How does a protein grip a surface that mixes small nonpolar side chains, charged groups and loop backbone? Nonpolar groups need partners of matching shape, while polar groups need compensation for any water they lose. That is the problem posed here by a TfoX/Sxy family protein from Streptomyces, at a site spanning a helix, strands and neighbouring loops. The binder is a nanobody, whose variable loops, CDR1 to CDR3, sit on a supporting framework. Every structure and binding effect below is computed rather than measured.

Target sequence: MTPDELFDRVADKLTPLEVSTGKLFGKRALKVHGKAFACLKGDYLAFKLGEGTPAHTKALALPGSELFDASGKNQPFKDWVAVPQTHADQWLRLSKTALKTLTP

Starting nanobody: QVQLQESGGGLVQAGGSLRLSCKASGIILSLYITTWYRQAPGKERELVALITPQGVIATVDSVKGRFTISRDNVQNTVYLEMNNLKPEDTAVYYCNARRPRSLLQYWGQGTQVTVSS

The predicted pose of the binder on its target:
């Protein structure tokens, strides 16, 4: 599966939760009420998990993961974790976790 | 040749403190995500804390406020300061290092921490 196909599958499963697709920094993103919480960059899906949360810690420990460097200039967002396609089986769960940070 | 060497483990009474060290050779830890894991007998290995090249620190809730991870770039060493130790902290503690985006990991041999009641 391509990263775009995997992203589409995640987006489809989140439609019942009022999640839509859109753009963030010119990249495909998952949004709720206009706010992005996941962003597709290459073969990475990045998630807004929040610095200091358990999910942020666990995602960052996954082999291949890193803080999300949207620009590629080594200036990553500290509250986002980019997770490679090799862990795509976790992308839906991480998307739901990130979604919860935006929907009290 | 890359080596991670843990030290500082031992036997301590509940409420006590230990400082674990992970000294690296063959790599520069300030370029790595360095992670402490622990494994109790009969249990799966679990994440404890990590520090990124940018200095972002993350700790799991069960040890938050009691354990502190830090890095000394001069000594090329990552520390885990463990305070207010409890019997459930008893485990072998392992140091792990990987570069961001890399699947390649380096592991130490582990150091035993035993907390008596």
């Amino acid at each position: 599966m391509t990263p775009d196909e995997l992203f589409d599958r995640v987006a489809d499963k989140l439609t019942p939760l009022e999640v839509s697709t859109g753009k963030l920094f010119g990249k495909r993103a998952l949004k709720v009420h206009g706010k992005a919480f996941a962003c597709l960059k290459g073969d990475y899906l990045a998630f807004k998990l929040g610095e200091g949360t358990p999910a942020h810690t666990k995602a960052l420990a996954l082999p291949g993961s890193e803080l999300f460097d949207a620009s590629g200039k080594n200036q990553p967002f500290k509250d986002w974790v980019a997770v490679p396609q090799t862990h795509a089986d976790q992308w839906l769960r991480l998307s739901k976790t990130a979604l919860k940070t935006l929907t009290p | 040749q890359v080596q991670l060497q843990e030290s500082g483990g031992g036997l301590v009474q509940a409420g006590g403190s230990l400082r674990l060290s992970c000294k690296a050779s063959g790599i520069i830890l300030s370029l790595y995500i360095t992670t402490w894991y622990r494994q109790a007998p009969g249990k799966e290995r679990e994440l404890v804390a990590l520090i990124t090249p940018q200095g972002v620190i993350a700790t799991v809730d069960s040890v938050k406020g009691r354990f502190t991870i830090s890095r000394d770039n001069v000594q090329n060493t990552v520390y885990l300061e463990m305070n207010n130790l409890k019997p459930e902290d008893t485990a072998v503690y392992y140091c792990n290092a990987r570069r961001p985006r890399s699947l390649l990991q380096y592991w130490g041999q582990g150091t035993q921490v035993t907390v008596s009641s």

Residues are numbered sequentially along each chain, not by an antibody convention. Each mutant carries one swap in the nanobody and is compared with the incumbent, the best design so far.

Problem. The nanobody's Leu50, in CDR2, rests against Leu60 and Ala61 of the target helix. Would L50F make the binder better?

Solution. Probably not; it looks far worse, and the starting design remains the incumbent. The mutant cannot be placed reliably on the target. Phenylalanine is still nonpolar, but its rigid ring may not fit where leucine does.

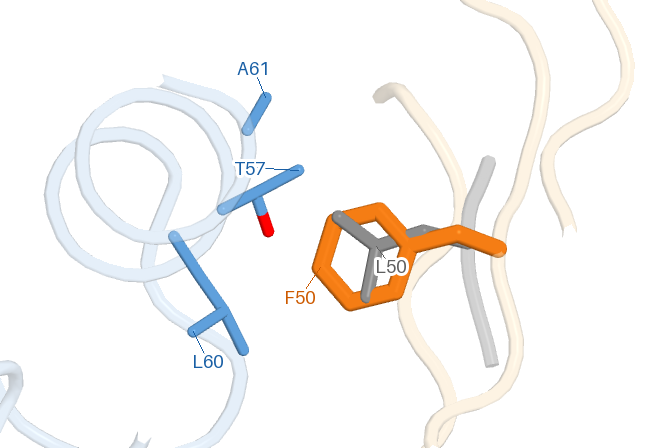
L50F beside target Thr57, Leu60 and Ala61, with the old side chain gray, the new one orange and the target's residues blue. Only one of the repeated predictions is pictured each time, with dashes for its possible hydrogen bonds; some don't hold up in repeat predictions, and the text doesn't count them.

Problem. Val56, in CDR2, touches the target's Leu67 and Lys78. Is V56R a favourable change for binding?

Solution. No, it is predicted to be highly unfavourable, and valine stays. No dependable binding arrangement emerges. Arginine plausibly brings too much length to a compact contact, along with a positive charge near Lys78.

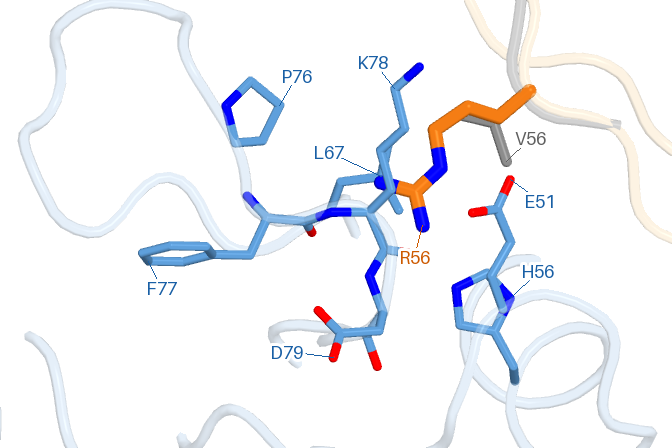
V56R laid onto the incumbent's pose, near target Glu51, Leu67, Pro76 and Lys78.

Problem. Arg101, in CDR3, lies against the target's Tyr44 and Glu66 and forms a salt bridge with the latter. Does R101Y make this a weaker binder?

Solution. Yes, a much weaker one by prediction, so the swap is dropped. The position of the mutant on the target is uncertain. Tyrosine could in principle stack with Tyr44, but it cannot form a salt bridge, which is the likely cost.

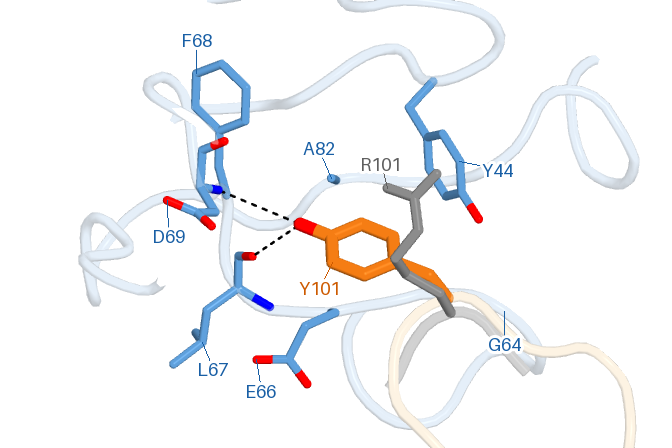
R101Y with target Tyr44, Gly64, Glu66 and Leu67.

Problem. Take the same Arg101, with its contacts to target Tyr44 and Glu66. Rate R101W: helps, hurts, or neutral?

Solution. It is predicted to hurt badly, and the incumbent stands. Again the complex is poorly defined. A larger aromatic surface apparently does not make up for the missing positive charge.

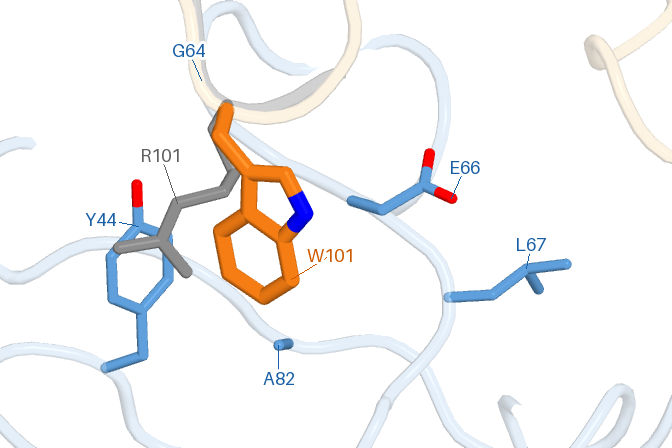
R101W with target Tyr44, Glu66, Leu67 and Ala82.

Problem. Leu103, in CDR3, leans on Pro63 in a target loop. Weaker or stronger: the binder with L103N?

Solution. Much weaker, as modelled, so leucine is retained. The mutant finds no convincing placement. Asparagine is roughly leucine's shape but polar, and a proline ring offers its amide no hydrogen bond, so the swap probably sacrifices a useful nonpolar contact.

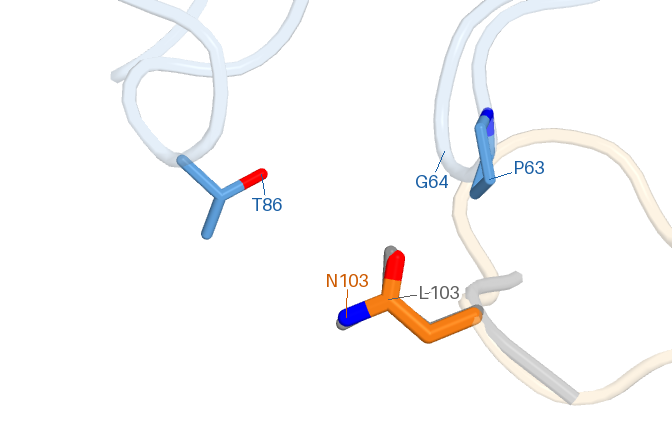
L103N near target Pro63, Gly64 and Thr86.

Problem. Return to Leu50, which covers target Leu60 and Ala61. Is L50G tolerated without loss of predicted affinity?

Solution. No, much of the predicted affinity is lost, and the swap is discarded. No trustworthy complex results. Removing the side chain presumably leaves a gap against the helix. Together with L50F, this suggests that the position needs filling, but with a particular shape.

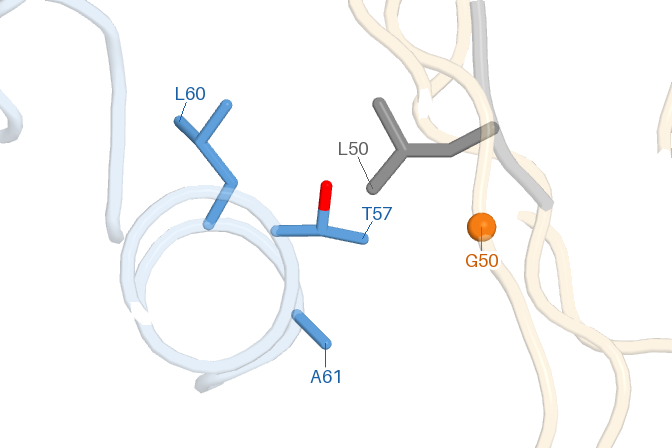
L50G opposite target Thr57, Leu60 and Ala61.

Problem. Arg101 still meets the target's Tyr44 and pairs with its Glu66. Would R101E make the binder better?

Solution. Probably not; it looks far worse, and arginine stays. The mutant's placement is unresolved. Glutamate would set a negative charge beside Glu66, turning attraction into repulsion. Since the neutral rings also fare poorly, the simplest shared explanation is loss of the positive charge.

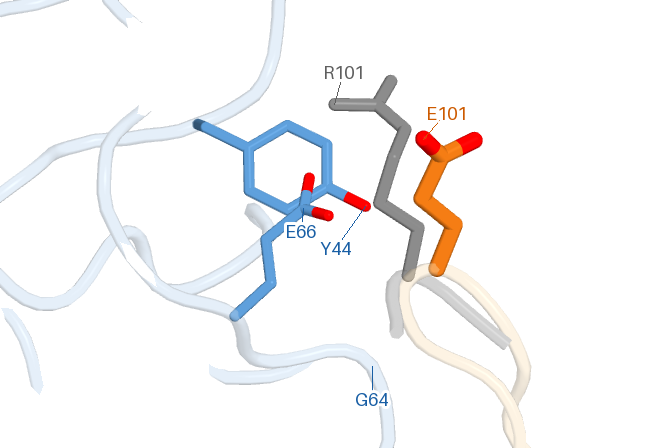
R101E with target Tyr44, Gly64 and Glu66.

Problem. Gln105, in CDR3, only grazes the target's Pro63. Is Q105P a favourable change for binding?

Solution. Yes, it is predicted to be favourable, and this mutant becomes the incumbent. Pro105 makes no persistent contact with the target here, so contacts do not explain the gain. Proline restricts backbone rotation and may help hold CDR3 in a suitable shape.

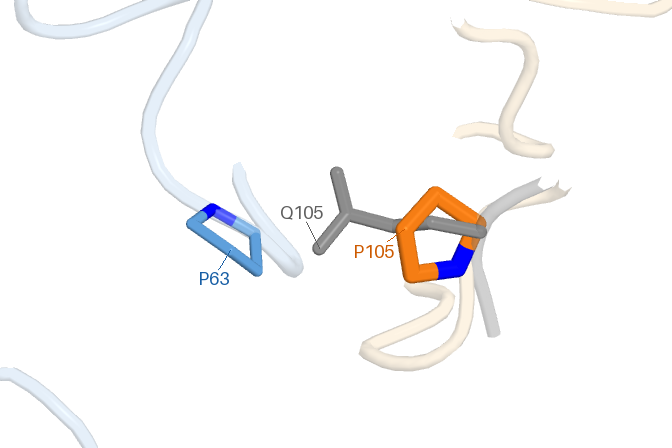
Q105P near target Pro63.

Problem. In the incumbent, now carrying Q105P, Leu50 still sits on target Leu60 and Ala61. Does L50W make this a weaker binder?

Solution. Yes, it is computed to be far weaker, and the incumbent is unchanged. How the mutant would bind is unclear. Tryptophan is bulkier still than phenylalanine and probably keeps the nanobody from settling against the helix.

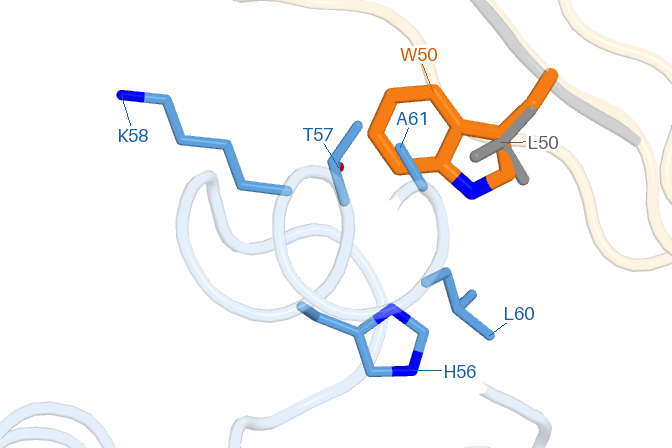
L50W laid onto the incumbent's pose, beside target His56, Thr57, Lys58, Leu60 and Ala61.

Problem. Arg98, in CDR3, hydrogen-bonds to the backbone of target Leu60, Leu62 and Ser65, and touches Pro63. Rate R98I: helps, hurts, or neutral?

Solution. It hurts greatly in the prediction and is not kept. Ile98 preserves the Pro63 contact but loses the hydrogen bonds. Elsewhere, the nanobody's Thr52 reaches target Leu60, its Gln54 hydrogen-bonds to Asn74, and its Pro100 meets Glu66. These additions apparently cannot pay for leaving the target's backbone without a polar partner.

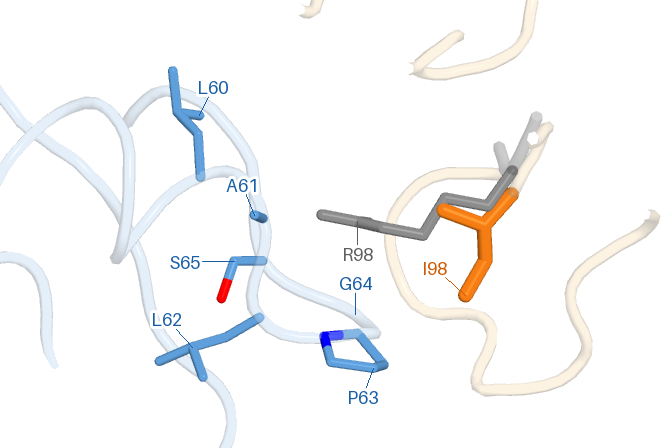
R98I beside the target stretch from Leu60 to Ser65.

Problem. Gly55, in CDR2, has no lasting contact with the target. Weaker or stronger: the binder with G55N?

Solution. Neither; predicted binding is about the same, and the incumbent keeps its place. Asn55 does not engage the target either. Asparagine can adopt many of the turn conformations that suit glycine, which may be why the loop accepts it.

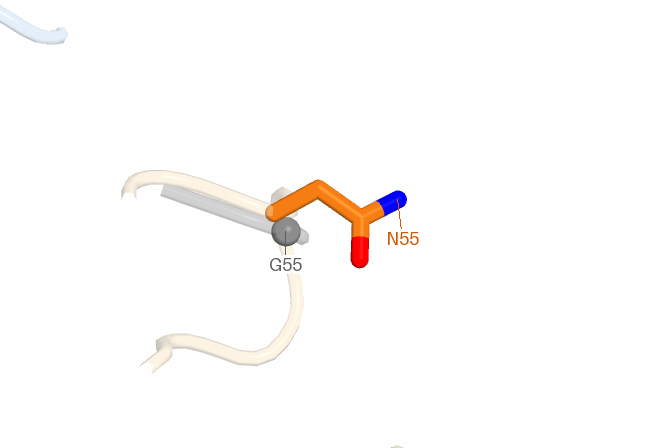
G55N, with no target residue close enough to be drawn.

Problem. Consider again Leu50 and its target partners, Leu60 and Ala61. Is L50Y tolerated without loss of predicted affinity?

Solution. No, predicted affinity falls sharply, and leucine remains. The mutant has no well-determined position on the target. Tyrosine adds a hydroxyl to a ring that already seems ill-fitting. With phenylalanine, tryptophan and glycine also disfavoured, a medium-sized aliphatic group looks like the best match.

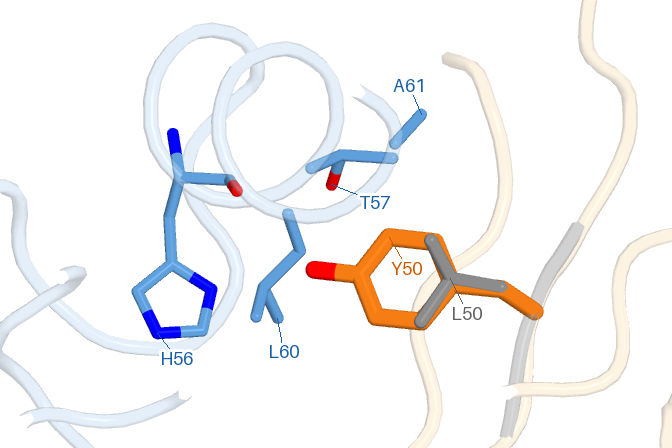
L50Y laid onto the incumbent's pose, beside target His56, Thr57, Leu60 and Ala61.

Problem. Arg98 reaches the backbone of target Leu60, Leu62 and Ser65 through hydrogen bonds, while resting on Pro63. Would R98H make the binder better?

Solution. Probably, yes; it looks better and joins Q105P in a new incumbent. His98 hydrogen-bonds to the backbone of Leu60 and Gly64 and lies against Ala61, Pro63 and Ser65. Unlike isoleucine, its compact ring offers both close packing and polar partners, which may explain the difference.

The wider interface shifts too. The nanobody's Ile33 gains contact with target Leu60, its Leu50 with Thr57, and its Pro100 with Glu66. Meanwhile, its framework Leu47 leaves Ala61, its framework Lys64 loses a hydrogen bond to the backbone of Gly52, and its Arg101 stops packing against Glu66.

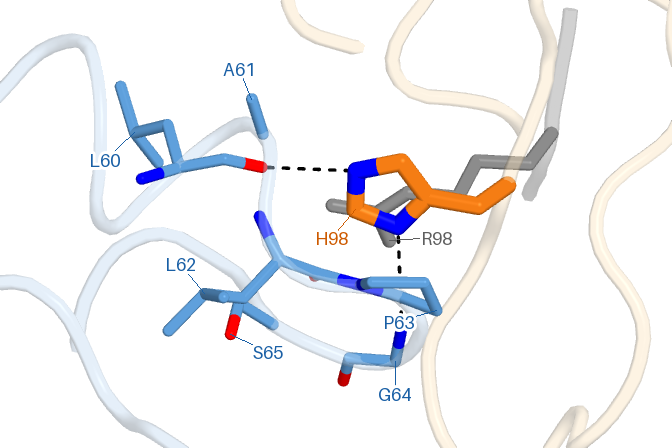
R98H beside target Leu60, Ala61, Leu62, Pro63, Gly64 and Ser65.

Problem. Ile33, in CDR1, now touches the target's Leu60. Is I33Y a favourable change for binding?

Solution. No, the prediction is strongly unfavourable, and isoleucine stays. Tyr33 keeps Leu60, reaches target Glu66 and hydrogen-bonds to the backbone of Leu67. The nanobody's His98 also gains packing against Gly64, but its Leu50 loses Thr57. The added contacts would not suggest this result; perhaps the longer side chain disturbs the fit along the helix.

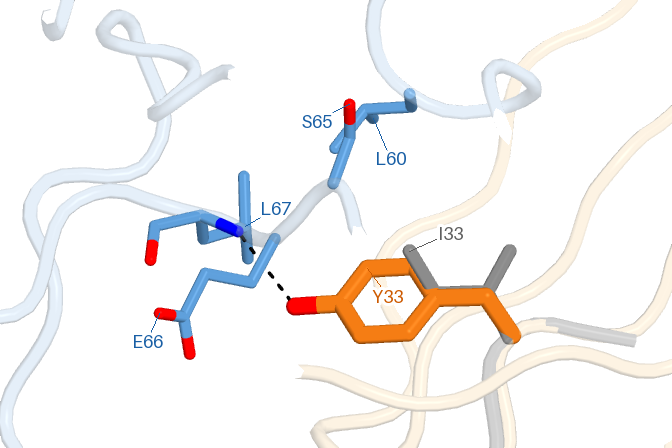
I33Y with target Leu60, Ser65, Glu66 and Leu67.

Problem. Ala58, in CDR2, sits against Thr57 of the target helix. Does A58G make this a weaker binder?

Solution. Not weaker; it is predicted to be stronger, in fact, and the incumbent now carries Q105P, R98H and A58G. Gly58 only brushes Thr57, but the nanobody's Leu47 regains target Lys58 and Ala61, and its Gln54 meets Leu67. Removing the methyl group may let the surrounding surfaces settle closer together.

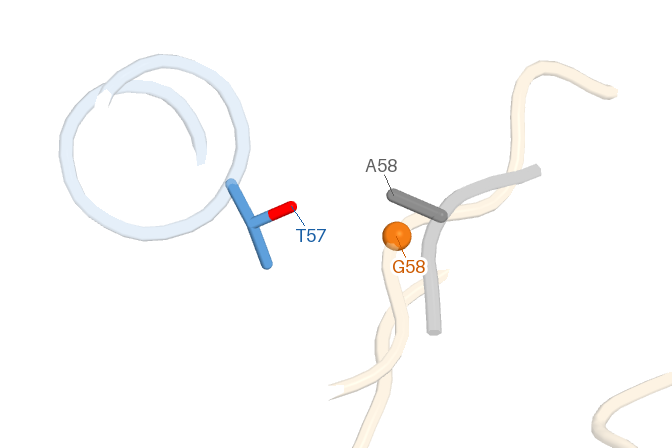
A58G next to target Thr57.

Problem. The incumbent's Ile33 continues to rest on target Leu60. Rate I33M: helps, hurts, or neutral?

Solution. It is expected to hurt severely, and the swap is left out. Met33 still touches Leu60, but the nanobody's His98 loses its hydrogen bond to the Gly64 backbone and its contact with Ser65. Methionine, like tyrosine, is longer than isoleucine and lacks its branch next to the backbone, so both may unsettle neighbouring contacts.

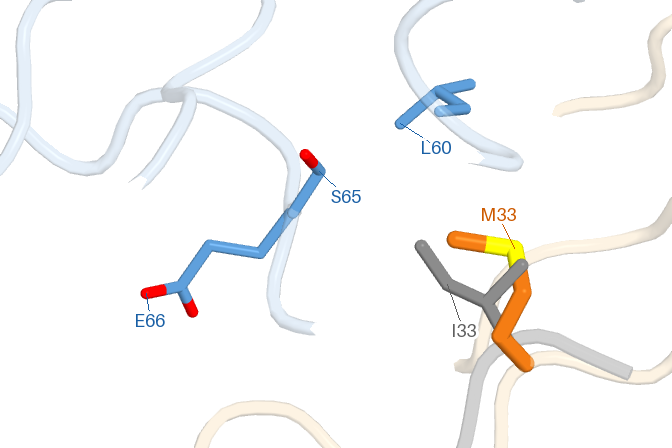
I33M with target Leu60, Ser65 and Glu66.

The best design overall combines A58G, R98H and Q105P. It is predicted to bind far better than the starting nanobody, with a confidently modelled interface.

Final sequence: QVQLQESGGGLVQAGGSLRLSCKASGIILSLYITTWYRQAPGKERELVALITPQGVIGTVDSVKGRFTISRDNVQNTVYLEMNNLKPEDTAVYYCNAHRPRSLLPYWGQGTQVTVSS

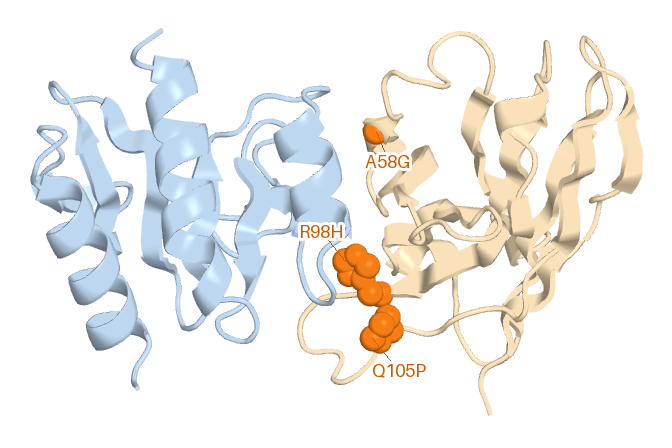
The whole final complex, with the target pale blue, the nanobody pale orange and the side chains that differ from the start as orange spheres.

What does this target want from a binder? Along its helix, at Thr57, Lys58, Leu60 and Ala61, the predictions favour closely fitted aliphatic side chains: the nanobody's Ile33, Leu47 and Leu50, with Thr52 alongside and glycine leaving room at 58. The target backbone at Leu60 and Gly64 is best served by a compact hydrogen-bonding group, His98. Target Pro63 suits nonpolar company, with leucine preferred to asparagine at 103 and Pro105 touching it in the final model.

On the acidic side, the predictions favour keeping Arg101, which ends up against target Tyr44 and salt-bridged to Asp43, while the nanobody's Pro100 covers Glu66. Around target Leu67, Pro76 and Lys78, the nanobody's Gln54 and small, nonpolar Val56 complete the interface.

The predictions argue against aromatic rings or glycine at 50, longer side chains at 33, arginine at 56, a purely nonpolar group at 98, and aromatic or acidic replacements at 101. Throughout, they favour a close overall fit above simply adding contacts.